A phenylalanine is the only aromatic residue at this site on the SCP2 sterol-binding domain-containing protein from Clostridia bacterium. It sits on a short helix, with a strand and a second helix completing the surface.

Target sequence: MSQEAIKQLEKRLDPQKTSGINGVYQFELTGDDCKQFFVSFIDGKASFGEGINEDADITLTVSTDNFAQILEGKLNPNLAFITGKLKIKGDMQLALKLQAILG

The binder was a nanobody (VHH), with this starting sequence: QVQLVESGGGLAQAGGSLRLSCAASGRTSGISMMAWFRQPPGKEREFVAAGEWSAGSRYYADSVKGRFTISRDNAKNTVYLQMNSLKPEDTAVYYCAAANLFNPEGNDPIIYWGQGTQVTVSS

Modelled complex:
């Protein structure tokens, strides 16, 4: 289930860094278990949901292992994107704010 | 919006050196990372090296670590790949790539690719 991934991301979020973000980020984690969750930002405040939010503004696709490595600071998100390990589809203005969320 | 042109490829002997150049033109202020990839004969394109455009972080594939160095010349908007101790398995078409995912000045997180330059290393 997606609870472990949600806890990993929630532990890393810094409200000071996410201030001003409005939108829904869909996460699709690939691997042995397909995991799907989303985070909704309203003026930088995050709320999490399991599964797919069909109204998501942006979708990130990444393996569970690479997702953990990004959050642990072991894999640079820019490197993951340029090498194809992190795929991004949707609202590119929200993609520009990923450093505040993942990095 | 950004054009990448590789040069410096050619024929080298095993143990030799080559220096590849990647000249970037256009609206380069949005680029956050430059990278080199290569495609060996009959194989898929693979990562070689990457560097953050303004920061000091550099990343290398294990197969080239210690032999290849990525660097940048700000005055010419040019990224280099210094390839030392070349091996026949380094034979490939080398591609320059640029991405802007986390640059706060950039508005478009897209990947730009060059056309590639051939490197051939003979034994």
């Amino acid at each position: 289930m997606s609870q472990e991934a949600i806890k990993q991301l929630e532990k890393r979020l810094d409200p000071q860094k996410t201030s001003g973000i409005n939108g829904v980020y869909q996460f699709e984690l690939t691997g042995d278990d397909c995991k799907q969750f989303f985070v909704s930002f309203i003026d930088g405040k995050a709320s999490f949901g399991e599964g797919i939010n069909e109204d998501a503004d942006i979708t990130l696709t990444v393996s569970t292992d690479n997702f953990a490595q990004i959050l642990e600071g072991k894999l640079n998100p820019n490197l993951a994107f340029i090498t194809g390990k992190l795929k991004i589809k949707g609202d590119m203005q929200l993609a520009l704010k990923l450093q505040a969320i993942l990095g | 919006q950004v054009q990448l042109v590789e040069s410096g490829g050619g024929l080298a002997q095993a143990g030799g050196s080559l220096r590849l150049s990647c000249a970037a033109s256009g609206r380069t202020s949005g680029i956050s990372m430059m990278a080199w990839f290569r495609q060996p004969p009959g194989k898929e394109r693979e990562f070689v090296a990457a560097g953050e455009w303004s920061a000091g972080s550099r990343y290398y594939a294990d197969s080239v670590k210690g032999r290849f160095t990525i660097s940048r010349d700000n005055a010419k908007n040019t990224v280099y790949l210094q390839m030392n101790s070349l091996k026949p398995e380094d034979t490939a078409v080398y591609y320059c790539a640029a991405a802007n995912l986390f640059n706060p000045e950039g508005n478009d997180p897209i990947i730009y690719w060059g056309q590639g330059t051939q490197v051939t290393v003979s034994s």

All structures and effects on binding described here were computed, not measured. Residues are numbered sequentially along each chain, rather than by an antibody scheme. Each design was made from the best one so far, called the template.

## Design 1: positions 99 and 108

Ala99→Ser and Asp108→Tyr, both in CDR3, were together predicted to improve binding. The starting nanobody had no reliable placement on the target, so there were no earlier contacts to compare. Ser99 now formed a hydrogen bond to target Asn78 and lay against Phe81 and Ile82 on the same helix, while Tyr108 rested on target Met92. A small hydroxyl suits an amide partner, and an aromatic ring suits methionine better than a carboxylate does, so either edit could have helped. Both entered the template.

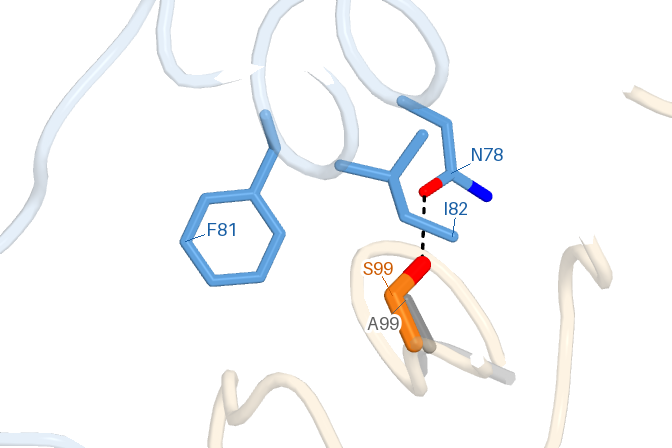
Ala99→Ser beside target Asn78, Phe81 and Ile82, with the old side chain gray, the new one orange and the target residues blue. Here and below, any dashes link polar atoms that lie close in one sampled model; the text goes by what most predictions agree on, which may be fewer bonds.

## Design 2: positions 32 and 109

With Ser32→Gly in CDR1 and Pro109→Ile in CDR3, predicted binding was much weaker. In the template, Ser32 hydrogen-bonded to target Asn78, and Pro109 nestled among target Phe81, Ile88, Met92 and Ala95. The variant could not be placed with confidence. Glycine removed the hydroxyl, and isoleucine replaced a backbone-constraining ring with a branched chain. Either change might have unsettled the interface, and neither was kept.

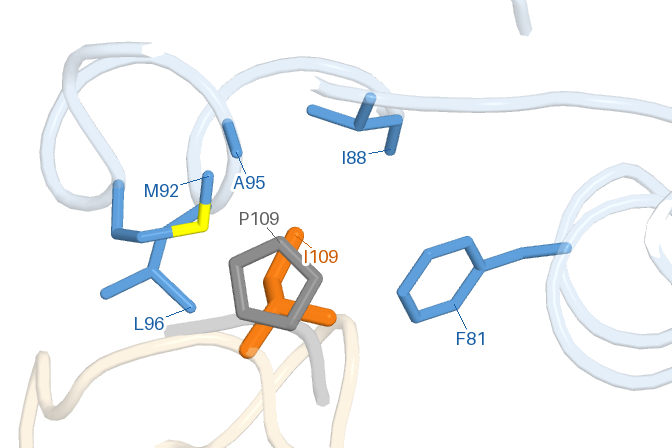
Pro109→Ile with target Phe81, Ile88, Met92, Ala95 and Leu96.

## Design 3: positions 32 and 59

The pairing of Ser32→Thr with Tyr59→Trp, in CDR2, was computed to be favorable. Thr32 preserved the hydrogen bond to target Asn78 while adding a methyl group. Trp59 gave up tyrosine's hydrogen bond to target Asn76 but still covered that residue and nearby Leu79. With no new partner gained, the contacts did not explain the improvement. Both edits were carried forward.

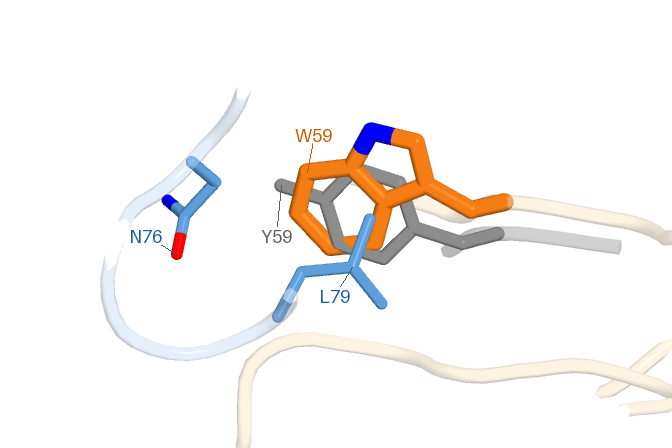
Tyr59→Trp next to target Asn76 and Leu79.

## Design 4: positions 99 and 108

Ser99→Thr together with Tyr108→Ile was predicted to impair binding. Ser99 had touched target Ile82 and hydrogen-bonded to Asn78, whereas Thr99 lay against Phe81 and Ile82 without that bond. Its extra methyl may have turned the hydroxyl away. Ile108 still met target Met92, as tyrosine had, though without a flat aromatic face. The two effects could not be separated, and the template was unchanged.

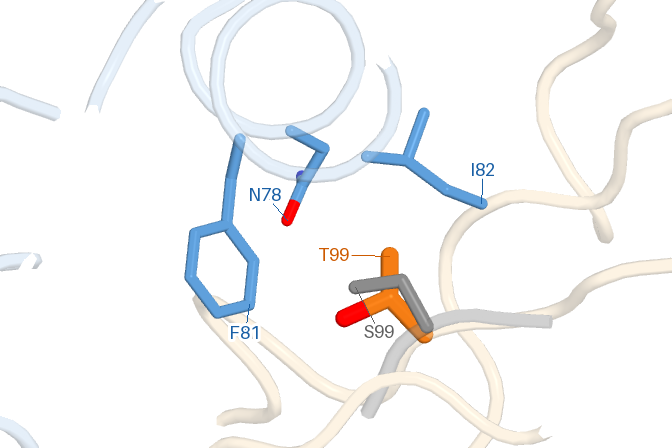
Ser99→Thr beside target Asn78, Phe81 and Ile82.

## Design 5: positions 107 and 111

Predicted binding was stronger after the CDR3 edits Asn107→Glu and Ile111→Val. Position 107 only grazed target Leu96 with either side chain, and Val111 kept isoleucine's contacts with target Phe81 and Ile82. The visible gain was at the binder's Tyr108, which now also lay against target Gly90. This suggested a small resettling of the loop, although the edit responsible was not identified. Both joined the template.

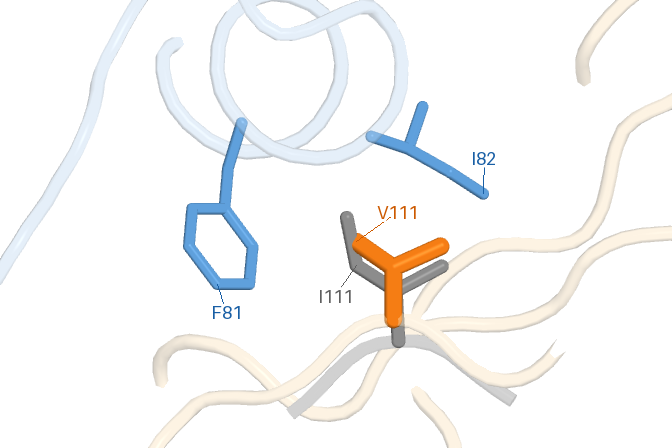
Ile111→Val with target Phe81 and Ile82.

## Design 6: position 106

Gly106→Leu, alone in CDR3, was computed to be highly unfavorable. Glycine had just brushed target Leu96, and leucine found no lasting partner. The binder's Pro109 picked up contact with target Met92, but Tyr108 lost its hydrogen bond to the backbone of target Gly90 and its packing against Gly90 and Ala95. Glycine permits backbone angles that other residues resist, and it probably allowed the turn that positioned Tyr108. The template kept Gly106.

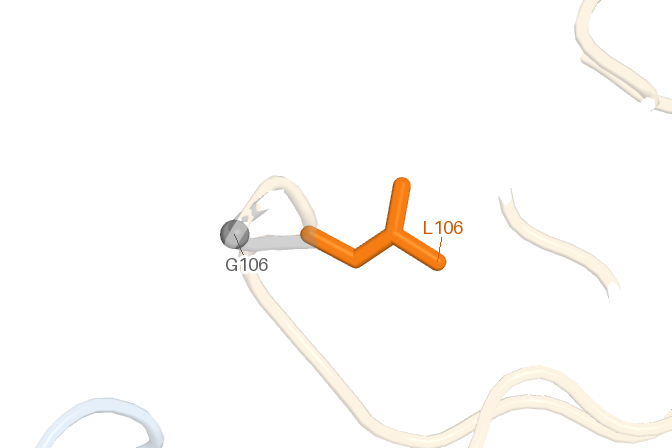
Gly106→Leu, with the old binder superimposed on the new pose and no target residue near enough to draw.

## Design 7: positions 99 and 102

Combining Ser99→Ala with Phe102→Tyr in CDR3 made predicted binding far weaker. In this template Ser99 sat against target Phe81 and Ile82, and Phe102 against target Pro77, Leu98 and Gln99. No dependable complex emerged for the variant. One edit removed a hydroxyl, and the other added one in largely nonpolar surroundings, where it may have lacked a partner. Either could have been costly, and both were dropped.

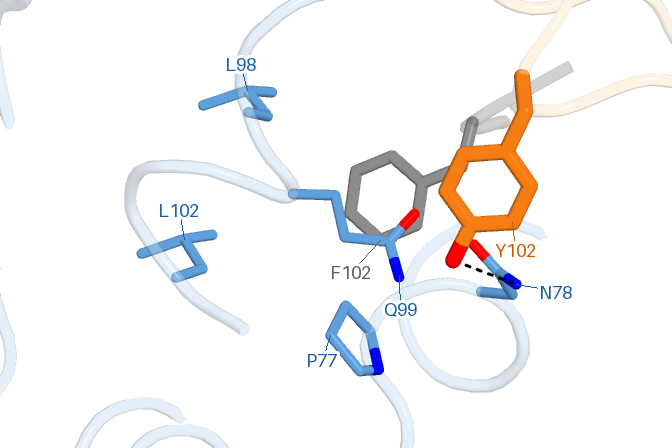
Binder Phe102→Tyr among target Pro77, Asn78, Leu98, Gln99 and Leu102.

## Design 8: position 99

On its own, Ser99→Ile was predicted to impair binding severely. Serine had fitted against target Phe81 and Ile82, but with isoleucine the nanobody's placement became uncertain. Those hydrophobic neighbors might seem to invite a hydrophobic side chain, yet the space was probably too tight for a branched one. Isoleucine also had no hydroxyl to offer target Asn78. Ser99 stayed.

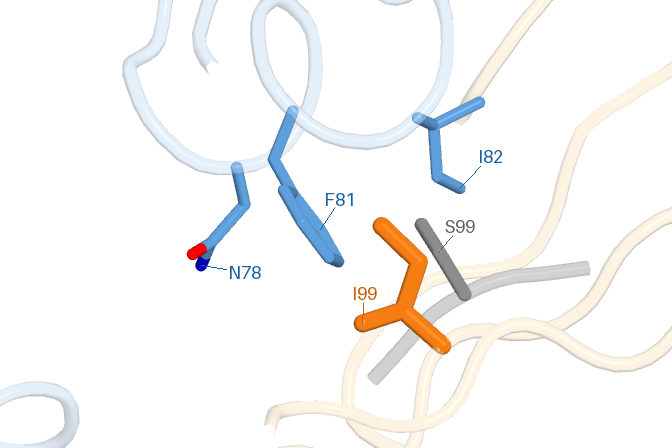
Ser99→Ile with target Asn78, Phe81 and Ile82.

## Design 9: position 98

Ala98→Leu, at the base of CDR3, left predicted binding essentially unchanged. Both residues made only marginal contact with target Ile82. The added bulk presumably pointed away from the interface, which would explain why this position tolerated a larger residue when its neighbor had not. The template retained alanine.

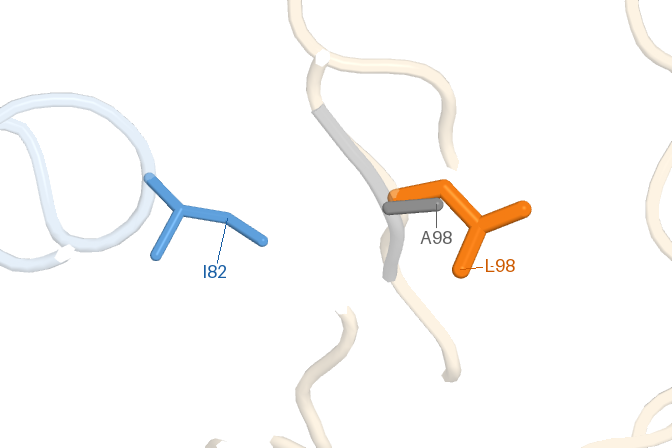
Ala98→Leu near target Ile82.

## Design 10: positions 59 and 108

Trp59→Tyr and Tyr108→Pro were jointly computed to be unfavorable. Tyr59 traded tryptophan's packing against target Asn76 for a hydrogen bond to it and stayed on Leu79. Tyr108 had spanned target Gly90, Met92 and Ala95 and hydrogen-bonded to the Gly90 backbone, whereas Pro108 reached only Met92. The binder's Pro109 also gained contact with that methionine. The larger loss of contact was at position 108, though this pair alone could not assign the cause. Neither edit was adopted.

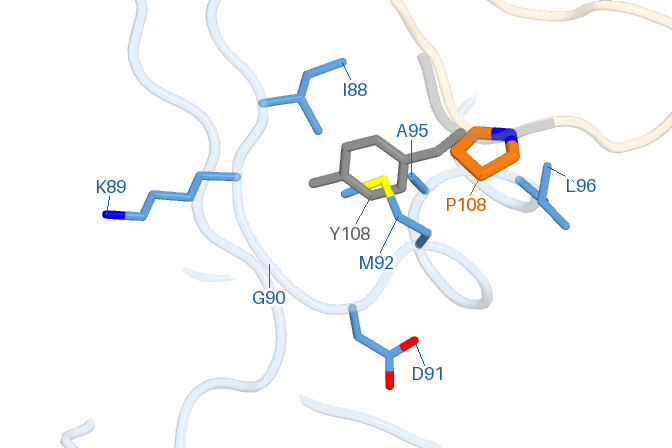
Tyr108→Pro beside the target stretch from Ile88 to Met92, along with Ala95 and Leu96.

## Design 11: position 59

Tested alone, Trp59→Tyr was computed to be roughly neutral. Tyrosine again hydrogen-bonded to target Asn76 instead of packing against it, and it kept the contact with Leu79. Either aromatic residue therefore seemed adequate, pointing to Tyr108→Pro as the liability in design 10. The result also raised the possibility that Thr32 supplied the gain in design 3, although the template had changed since then. Trp59 remained.

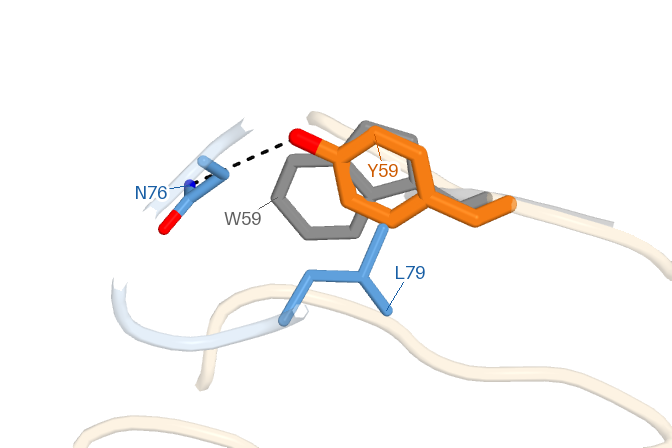
Trp59→Tyr with target Asn76 and Leu79.

## Design 12: positions 52 and 106

Much weaker binding was predicted for Glu52→Phe in CDR2 combined with Gly106→Ser. The original residues had made only glancing contacts, Glu52 with target Asn76 and Gly106 with target Leu96, yet the variant had no well-defined binding mode. As in design 6, losing glycine may have distorted CDR3, but a bulky ring near the polar Asn76 could also have contributed. Both edits were discarded.

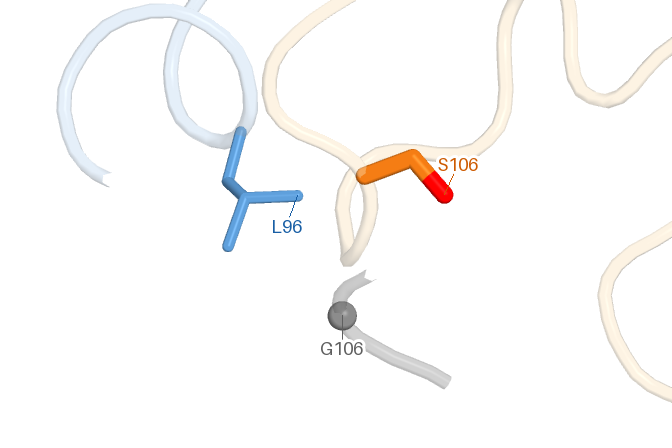
Gly106→Ser near target Leu96, with the variant superimposed on the template's pose.

## Design 13: position 102

The single edit Phe102→Val was predicted to impair binding greatly. The phenyl ring had bridged target Pro77 on one helix and Leu98 and Gln99 on the other, while valine reached only Gln99. Elsewhere, the binder's Ala97 lost contact with target Ile82. Hydrophobic character alone was apparently insufficient, and the position seemed to need the ring's reach and shape. Phe102 was retained.

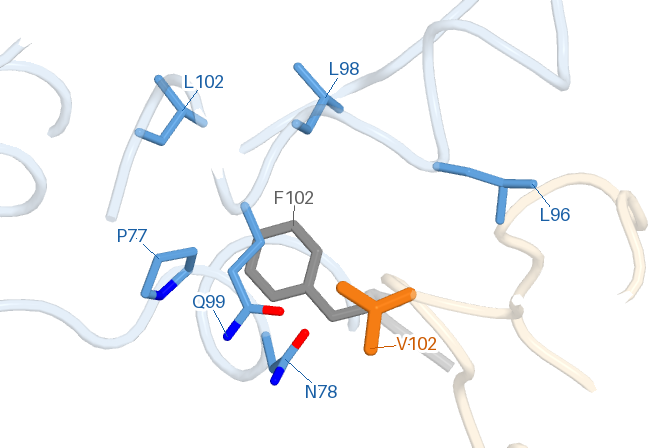
Binder Phe102→Val among target Pro77, Asn78, Leu96, Leu98, Gln99 and Leu102.

## Design 14: position 110

Ile110→Glu in CDR3 gave stronger predicted binding. Both side chains merely skimmed target Phe81, so direct contacts offered no explanation. If the position faced mostly solvent, a carboxylate may have suited it better than an exposed hydrocarbon. Glu110 became part of the template.

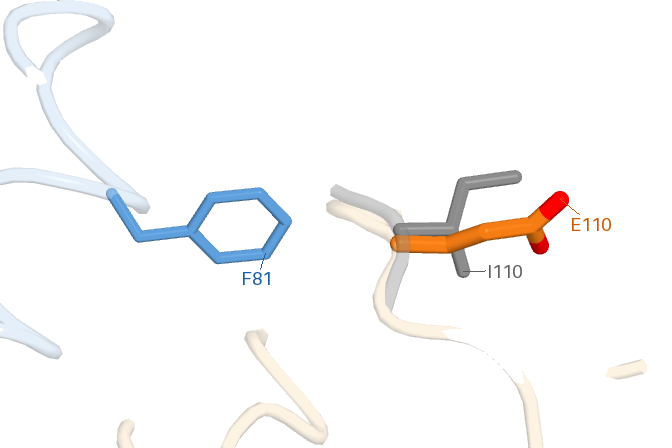
Ile110→Glu near target Phe81.

## Design 15: positions 59 and 102

Trp59→Lys with Phe102→Trp was computed to be strongly unfavorable. Trp59 had covered target Asn76 and Leu79, and Phe102 had fitted between target Pro77, Leu98 and Gln99. The variant's pose was too uncertain to show new contacts. Lysine replaced a broad ring with a flexible, charged chain, while tryptophan may have been too large for the space between the helices. Neither edit was tested alone, and neither was kept.

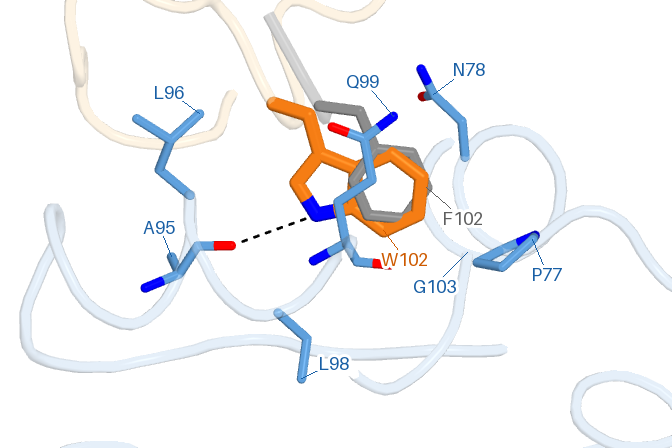
Phe102→Trp with target residues including Pro77, Asn78, Ala95, Leu98 and Gln99.

## Design 16: positions 35 and 99

After Ala35→Asn in CDR1 and Ser99→Trp, predicted binding was far weaker. Both original side chains had lain against target Ile82, and Ser99 also hydrogen-bonded to Asn78 in this template. The edited nanobody found no convincing position on the target. Crowding around Ile82 was a plausible cause, whether from the polar amide, the large indole or both. The template stood.

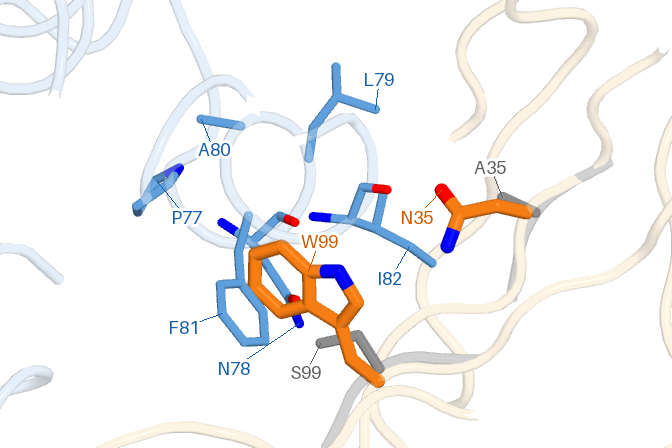
Ser99→Trp and Ala35→Asn beside target Pro77 through Ile82, with the variant superimposed on the template's pose.

## Design 17: position 104

Pro104→Thr in CDR3 was predicted to improve binding. Neither residue made persistent contact with the target, leaving the gain unexplained by the interface. Releasing proline's backbone constraint may have let the loop sit more comfortably between the binder's Phe102 and Tyr108. The edit was carried forward.

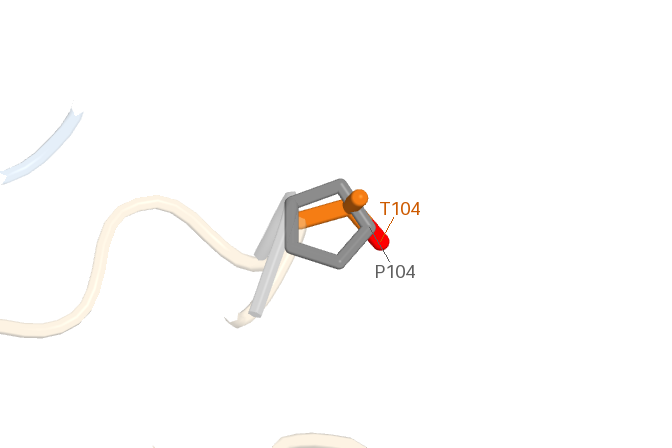
Pro104→Thr, with no target residue close enough to be shown.

## Design 18: positions 99 and 102

Ser99→Gly plus Phe102→Val was computed to be very unfavorable. Glycine removed the side chain that had bonded to target Asn78 and touched Ile82, and valine replaced the ring lying against target Pro77, Leu98 and Gln99. No trustworthy pose remained. Because Phe102→Val had already been very damaging alone, the cost of glycine could not be judged. Both edits were rejected.

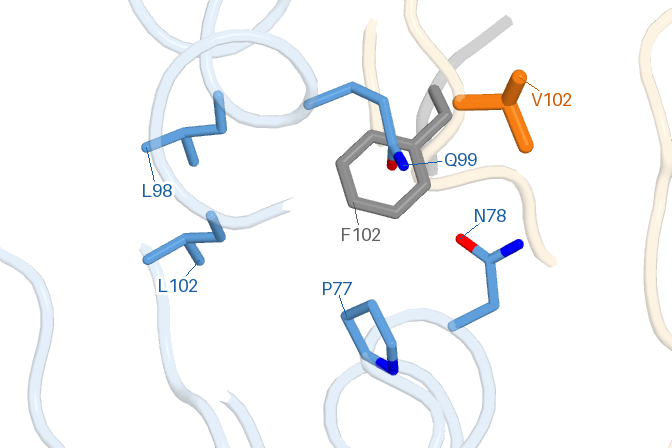
Binder Phe102→Val beside target Pro77, Asn78, Leu98, Gln99 and Leu102.

## What the predictions favored

Design 17 was the best overall, with a confidently modelled interface and far stronger predicted binding than the starting nanobody. It carried Ser32→Thr, Tyr59→Trp, Ala99→Ser, Pro104→Thr, Asn107→Glu, Asp108→Tyr, Ile110→Glu and Ile111→Val.

Final sequence: QVQLVESGGGLAQAGGSLRLSCAASGRTSGITMMAWFRQPPGKEREFVAAGEWSAGSRWYADSVKGRFTISRDNAKNTVYLQMNSLKPEDTAVYYCAASNLFNTEGEYPEVYWGQGTQVTVSS

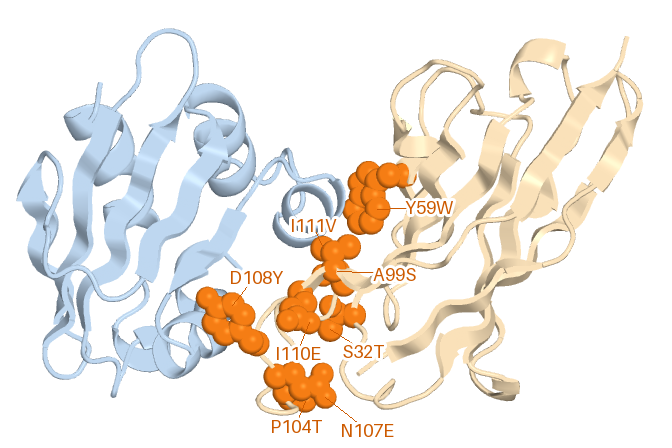
The whole final complex, with the target pale blue, the binder pale orange and the side chains that differ from the start as orange spheres.

The predictions favored a binder that wrapped the target's Phe81 helix in nonpolar groups while satisfying Asn78. Target Phe81 was covered by the binder's Leu101, Pro109 and Val111, and target Ile82 by Met33, Ala35, Ala97, Ser99 and Val111. Framework residues Phe37 and Phe47 met target Thr83. Target Asn78 formed hydrogen bonds with the binder's Thr32, Ser99 and Leu101 backbone, and target Asn76 with Glu52. Several of these binder positions were never varied, and the edits at 32, 35, 52 and 109 came only in pairs, so their individual preferences remained uncertain.

The clearest predicted preferences lay in CDR3: a small serine at 99, phenylalanine at 102 to bridge the helices, glycine at 106, probably for loop shape, and tyrosine at 108 to reach target Gly90, Met92 and Ala95. Either tryptophan or tyrosine served at 59. Positions with little or no target contact still offered gains, with threonine favored at 104 and glutamate at 110. The changes to avoid, on these predictions, were added bulk or branching at 99, a side chain at 106, loss of the aromatic ring at 102 or 108 and, less certainly, a larger or more polar ring at 102.